User: The target is endoribonuclease GhoS: MSQSATTCFVVTFRYQEEGLADLAKLTGQLTLQGFVTSVADENGVPHELGSNSFALITPLDQEDVRQLAQKLGQVALGKAPEADIVTYEDYVKRLHTDT
The starting antibody Fv is: VH: QVQLQESGPGLVKPSETLSLTCSISGVSISGSFGSWIRQSPGKGLEWIGYILHKTFTNYNPSLKSRLTISVDTSKNQFSLKITSVTAADTAVYYCASDNDEELSIFAYWGQGTPVTVSS VL: EIVLTQSPATLSVSPGGRASLSCRASQSVNNLFSWYQQKPGQAPRLVIYGVSNRATDISPRFSGSRSGTDFNLTISRMQSGDFAVYFCQQQSSDSATFGQGTKLEIK

Backbone model:
């Protein structure tokens, strides 16, 4: 694969939560594989993502990241979550709009 | 039709490196788990580790310090290396992959390749 | 470490009979739990995934269930192709482990 620009994607999981252990399992599995729970802005200030949201900086395309995150979530949770994905830029736009 | 085939030397000397390759057809390794499992005489099945999309790995803790699993997407292959082998590493080695429709990372298996560690 | 203990080690069943194979987990596990069939000289074959779902092309004579940490595989109306070794398997976020196997043989 030739070198290509990276993109920061935010994946958000939706599933039937059966307690706090589910989020801990998901967080453990995703962070083990390089996803993060906060993203630094242009000034180096970290911003926490919402619950069940994880970011990855990657040269992969958006659908590949969604599929990989969904497979990792299945392993962590033992059930099939939904995984929605946006770019970090779009994620930040949502936050400003919803507030 | 998904098919997996292990390849590599069947005899490895103690203290050397065991190196195996799994070739996949019918599906791309890029979107699949690539797993290694071994079966030793009398001990049943032991999970070695998996790789997902080149960078997402998970290894059996008892073997982790000696393991590398890697992917060559251009050849649709993934590989296993175990360093510093001993007689305890003698086993039949299987590669396996997942099926998106089934919640098992070991849905498809290769036929297995025997590896003996002996002087 | 999660240990899966299968019983019995060997089970003898007449053709047409019913087999019930047990697998006990040493601690609570999620629903990523599978059963595999292995015939001599062959690789394991996925039979049941997700505790109770049959894999592709597996006869409805096979069924899986759980009660707490106890898991069961049941095979009804045993046919010649069903006599094999069966392994249970669990998959957590940081490990996968297999039971030691139950040999299902003709009575």
């Amino acid at each position: 694969m030739s070198q290509s620009a990276t993109t920061c994607f935010v994946v958000t999981f939706r599933y039937q939560e059966e307690g706090l252990a589910d989020l801990a399992k998901l967080t453990g599995q995703l962070t083990l594989q390089g996803f993060v729970t906060s993203v630094a802005d242009e000034n180096g200030v970290p911003h926490e993502l919402g619950s069940n949201s994880f970011a990855l900086i990657t040269p992969l395309d958006q659908e590949d990241v969604r599929q990989l995150a969904q497979k990792l979530g299945q392993v962590a949770l033992g059930k099939a979550p939904e995984a929605d994905i946006v770019t970090y830029e779009d994620y930040v736009k949502r936050l400003h709009t919803d507030t | 039709q998904v098919q997996l085939q292990e390849s590599g030397p069947g005899l490895v000397k103690p203290s050397e490196t065991l190196s195996l390759t799994c070739s996949i057809s019918g599906v791309s390794i890029s979107g699949s788990f690539g797993s290694w499992i071994r079966q030793s005489p009398g001990k049943g099945l032991e999970w070695i580790g998996y790789i997902l999309h080149k960078t997402f790995t998970n290894y059996n803790p008892s073997l982790k310090s000696r393991l590398t699993i890697s992917v060559d997407t251009s050849k649709n292959q993934f590989s296993l290396k175990i360093t510093s082998v001993t007689a305890a590493d003698t086993a039949v080695y299987y590669c396996a992959s997942d099926n998106d429709e089934e919640l098992s990372i070991f849905a498809y298996w290769g036929q297995g390749t025997p590896v003996t560690v002996s002087s | 470490e999660i240990v899966l203990t299968q019983s019995p080690a060997t089970l003898s069943v007449s053709p047409g009979g019913r087999a019930s194979l047990s697998c006990r987990a040493s601690q609570s596990v999620n629903n990523l739990f599978s059963w595999y069939q292995q015939k001599p000289g062959q690789a394991p074959r996925l039979v049941i995934y997700g505790v109770s779902n049959r894999a592709t092309d597996i006869s409805p004579r096979f069924s899986g269930s759980r009660s707490g940490t106890d898991f069961n595989l049941t095979i009804s109306r045993m046919q010649s192709g069903d006599f094999a070794v069966y392994f249970c398997q669990q998959q957590s976020s940081d490990s996968a482990t297999f039971g030691q196997g139950t040999k299902l043989e003709i009575k």
Where does it sit?

Advisor: Mainly on two helical stretches of the target, around Q29 and Q33 and from L68 to V75. Heavy chain (HC) D98 and D100 form salt bridges with target K71, while the light chain (LC) reaches target Q29, V75 and G78. Numbering is sequential along each chain. All structures and outcomes here are computed predictions about the interface, not measurements.

User: LC Q91 grazes target V75. Following Q to M at position 91, how does predicted binding compare with the start?

Advisor: It is better, and this design becomes the baseline. M91 packs against V75, probably because a flexible nonpolar side chain suits valine better than an amide does.

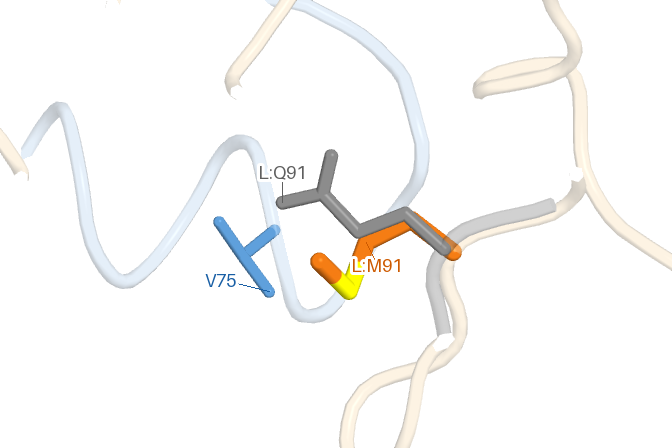
LC Q to M at position 91 beside target V75, with the old side chain gray, the new orange and the target blue. Here and below, any dashes link polar atoms that lie close in one sampled model; the text goes by what most predictions agree on, which may be fewer bonds.

User: LC S92 also brushes target V75. Which way does S to G at position 92 move predicted binding?

Advisor: Downward, so the baseline stays. G92 still brushes V75, leaving the drop unexplained by contacts; glycine may make the loop too flexible.

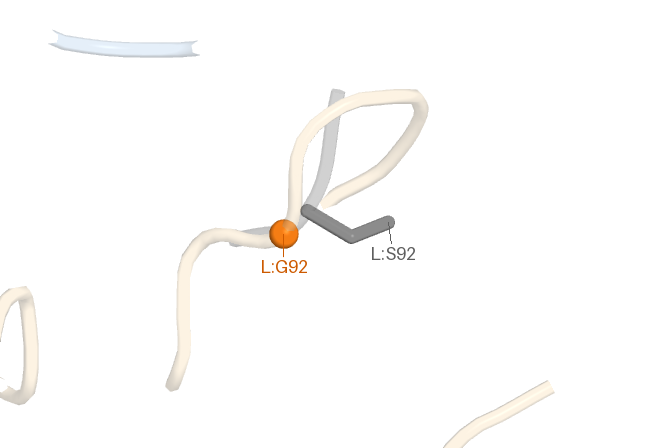
LC S to G at position 92, with no target residue near enough to draw.

User: LC L32 packs against target V75 and G78. Is L to K at position 32 predicted to be stronger, weaker or unchanged?

Advisor: Much weaker, with no reliable placement on the target. A long, charged side chain probably fits this nonpolar spot poorly.

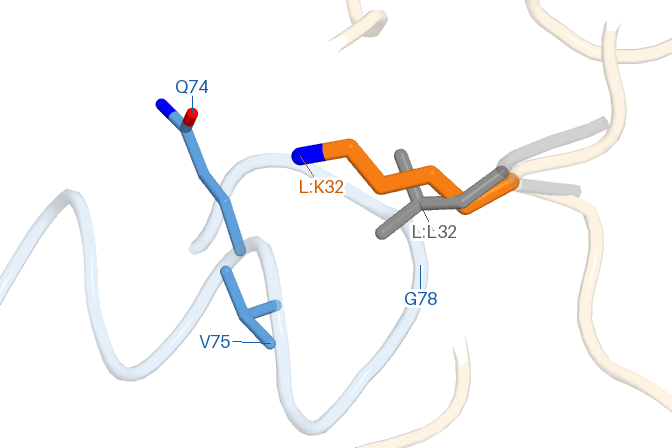
LC L to K at position 32, with target Q74, V75 and G78.

User: HC F56 rests on target Q33, F35, L56, L68 and L72; HC N58 grazes target L32 and Q33. Would you expect F to W at position 56 plus N to H at position 58 to loosen the hold?

Advisor: Yes, greatly, and the model finds no trustworthy pose. The larger side chains may crowd the site, but neither mutation can be blamed individually.

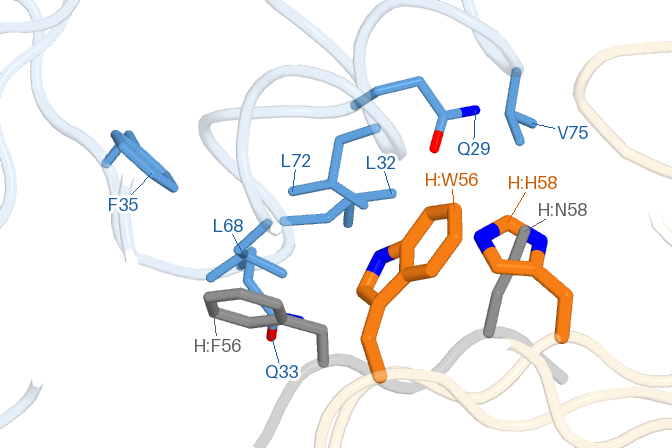
HC F to W at position 56 and N to H at position 58, with target residues including L32, Q33 and L68.

User: Back to LC L32, against target V75 and G78. Does L to A at position 32 reduce predicted binding?

Advisor: No, it increases it, giving a new baseline. A32 lightly touches target V75 through G78. HC Y50 gains a hydrogen bond to target Q33, HC N58 settles against target L32, and HC F56 trades target F35 and L72 for L60, while LC N30 leaves target G78. Removing bulk seems to let the antibody reseat.

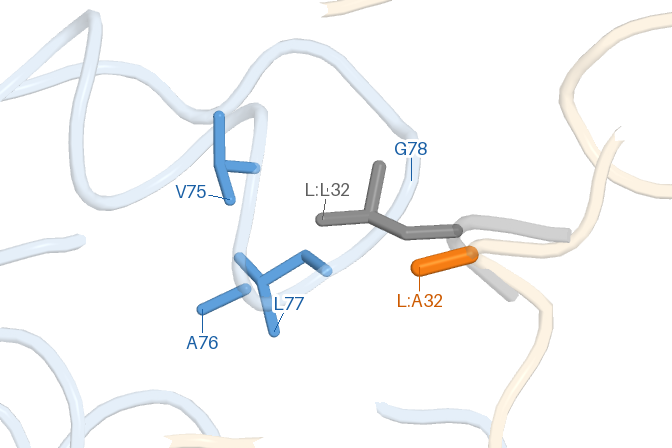
LC L to A at position 32 beside target V75 through G78, with the old binder laid onto the new pose.

User: HC F33 lies against target K71 and V75. After F to K at position 33, how does the design compare?

Advisor: It is predicted to bind far worse and has no dependable pose. Placing a positive charge beside target K71 is the likely problem.

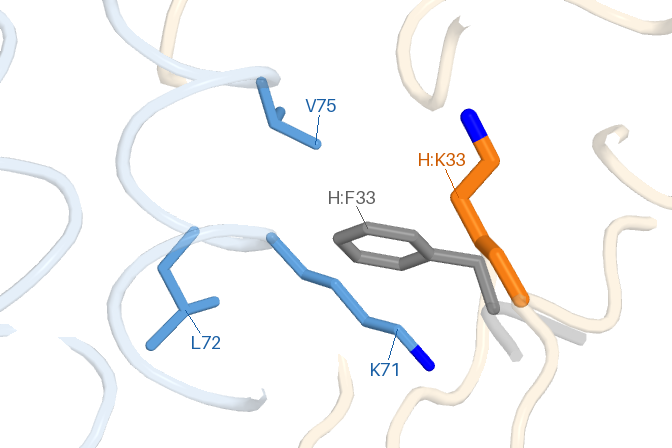
HC F to K at position 33, with target K71, L72 and V75.

User: HC Y50 hydrogen-bonds to target Q29 and Q33; HC F56 contacts target Q33, L60 and L68. Where do Y to G at position 50 and F to H at position 56 take predicted binding?

Advisor: Sharply downward, with no credible pose. Glycine cannot make tyrosine's side-chain bonds and histidine is more polar than phenylalanine, so either could contribute.

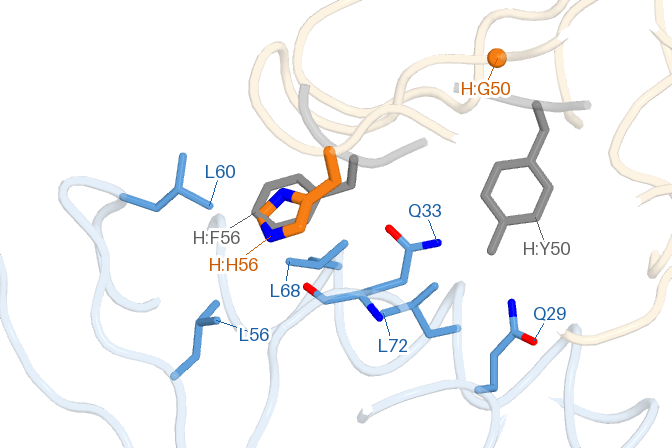
HC Y to G at position 50 and F to H at position 56, with target residues including Q29, Q33 and L68.

User: Take HC F33 again, on target K71 and V75. How does the prediction sort F to L at position 33: stronger, weaker or unchanged?

Advisor: About unchanged, so the baseline stays. L33 only skims V75, and hydrogen bonds from HC G31 to target K71 and HC Y50 to target Q33 disappear. The contacts don't explain the tie, but staying nonpolar may matter more here than keeping the ring.

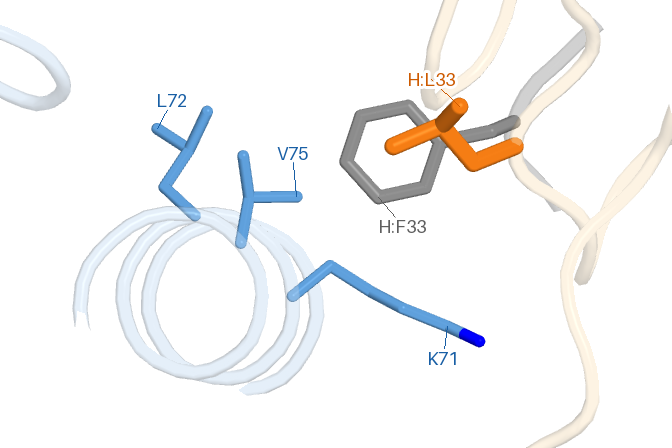
HC F to L at position 33, with target K71, L72 and V75.

User: HC F56 sits on target Q33, L60 and L68. Should F to N at position 56 loosen the hold?

Advisor: Yes, the predicted loss is large. N56 hydrogen-bonds to Q33 and keeps L68 but loses L60, and neighboring HC contacts fall away. A polar bond apparently cannot replace a ring covering leucines.

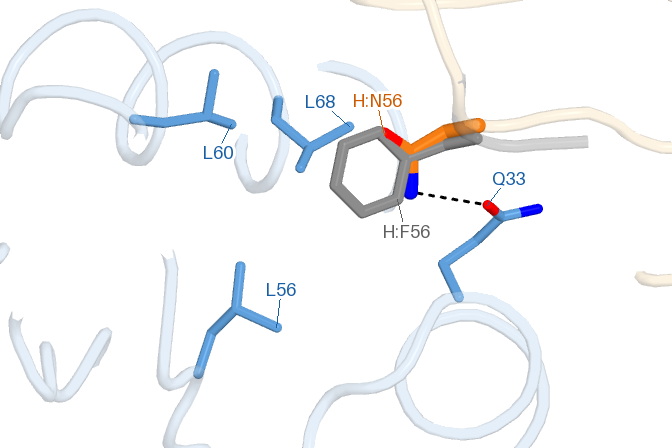
HC F to N at position 56, with target Q33, L56, L60 and L68.

User: LC G50 just reaches target G78. Does G to Y at position 50 reduce predicted binding?

Advisor: Yes, greatly. Y50 packs against target G78 and K79, but LC N30, N31 and M91 lose hydrogen bonds to target D22, E18 and K25, respectively. The ring may wedge the LC away.

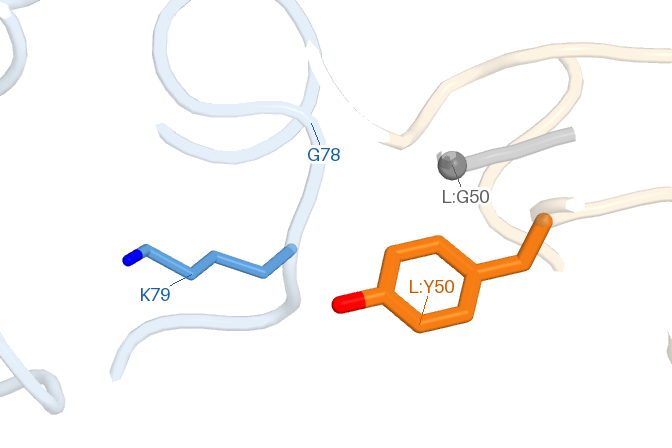
LC G to Y at position 50, with target G78 and K79.

User: HC N58 packs against target L32. With N to Y at position 58, how does predicted binding compare?

Advisor: It is far worse. Y58 still contacts L32, but the HC T57 backbone loses its hydrogen bond to target Q33, and LC bonds to target D22 and K25 go too. The replacement probably disturbs how this loop sits.

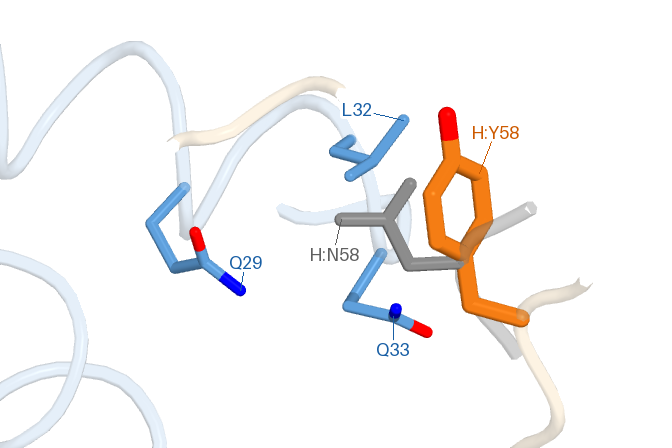
HC N to Y at position 58, with target Q29, L32 and Q33.

User: Which way does predicted binding move with F to H at position 56 alone, where HC F56 meets target Q33, L60 and L68?

Advisor: Steeply downward, even with HC Y50 intact. H56 keeps Q33 and L68 but loses L60, as asparagine does. A ring seems insufficient if it is smaller and polar.

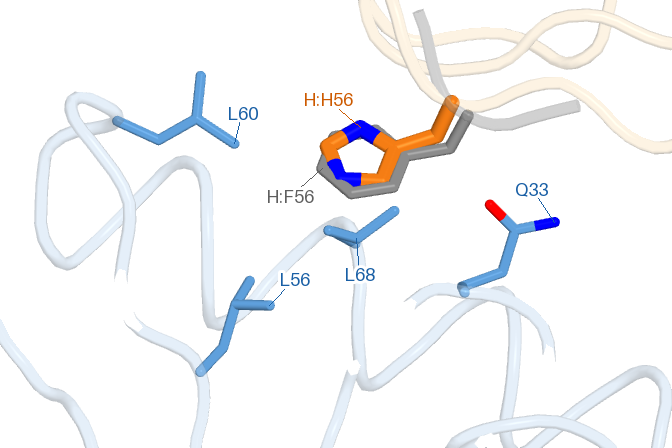
HC F to H at position 56, with target Q33, L56, L60 and L68.

User: LC A32 skims target V75 through G78. Is A to S at position 32 stronger, weaker or unchanged?

Advisor: Weaker, in the prediction. S32 brushes only V75 and G78, HC L103 leaves target K79, and LC bonds to target D22 and K25 vanish. Alongside leucine and lysine, this suggests the position favors being both small and nonpolar.

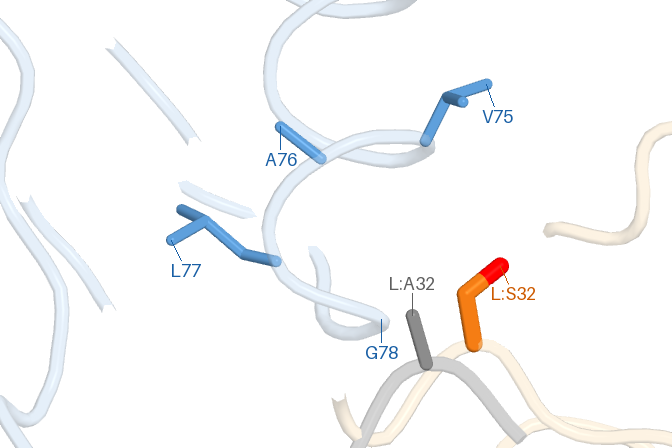
LC A to S at position 32, with target V75 through G78.

User: HC N58 rests on target L32. Would you expect N to E at position 58 to loosen the hold?

Advisor: Yes, the modelled hold is far looser. E58 leaves L32 and only grazes target Q33, and the same hydrogen bonds disappear as with tyrosine. Both replacements are longer than asparagine, which may be their shared problem.

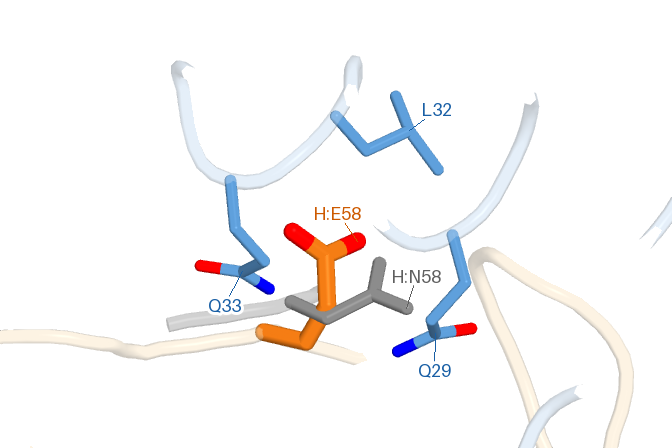
HC N to E at position 58, with target Q29, L32 and Q33.

User: LC V29 grazes target K25; LC S93 packs against target G28, its backbone bonding to target Q29. Do V to Q at position 29 and S to A at position 93 reduce predicted binding?

Advisor: No, they increase it, and both enter the baseline. LC Q29 hydrogen-bonds to target K25, while LC A93 keeps the bond to target Q29 and adds a backbone-to-backbone one. Either could help; their effects cannot be separated.

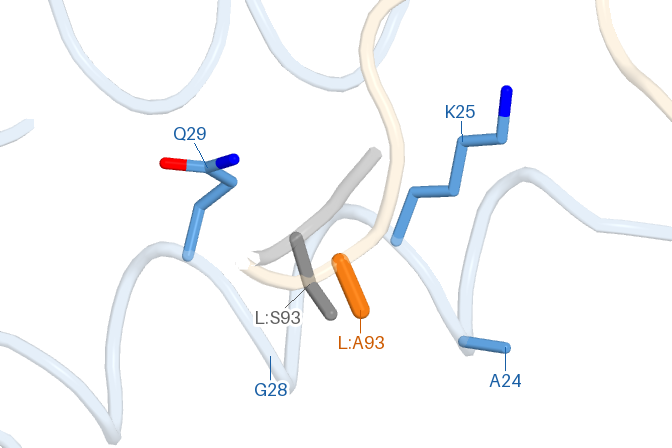
LC S to A at position 93, with target A24, K25, G28 and Q29.

User: Which design is best overall?

Advisor: That last one, predicted to bind far better than the start, with a confidently modelled interface. It carries LC Q29, A32, M91 and A93, with the HC unchanged: VH: QVQLQESGPGLVKPSETLSLTCSISGVSISGSFGSWIRQSPGKGLEWIGYILHKTFTNYNPSLKSRLTISVDTSKNQFSLKITSVTAADTAVYYCASDNDEELSIFAYWGQGTPVTVSS VL: EIVLTQSPATLSVSPGGRASLSCRASQSQNNAFSWYQQKPGQAPRLVIYGVSNRATDISPRFSGSRSGTDFNLTISRMQSGDFAVYFCQQMSADSATFGQGTKLEIK

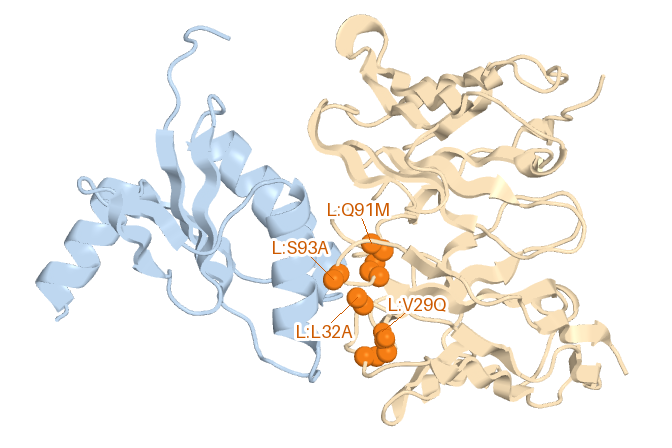
The final complex, target pale blue and binder pale orange, with changed side chains as orange spheres.

User: What does this target want from a binder?

Advisor: The predictions favor nonpolar cover for its helix from L68 to V75: phenylalanine at HC 56, phenylalanine or leucine at HC 33, methionine at LC 91 and a small alanine at LC 32. HC L52 and the HC D98 and D100 salt bridges to target K71 persist, though they are untested.

Target K25, Q29 and Q33 take hydrogen bonds, from LC Q29, N30 and Q90, HC Y50, and the backbones of HC T57 and LC 91 through 93. Asparagine is favored at HC 58.

The predictions argue against lysine at HC 33 or LC 32, serine at LC 32, polar replacements at HC 56, longer side chains at HC 58, tyrosine at LC 50 and glycine at LC 92.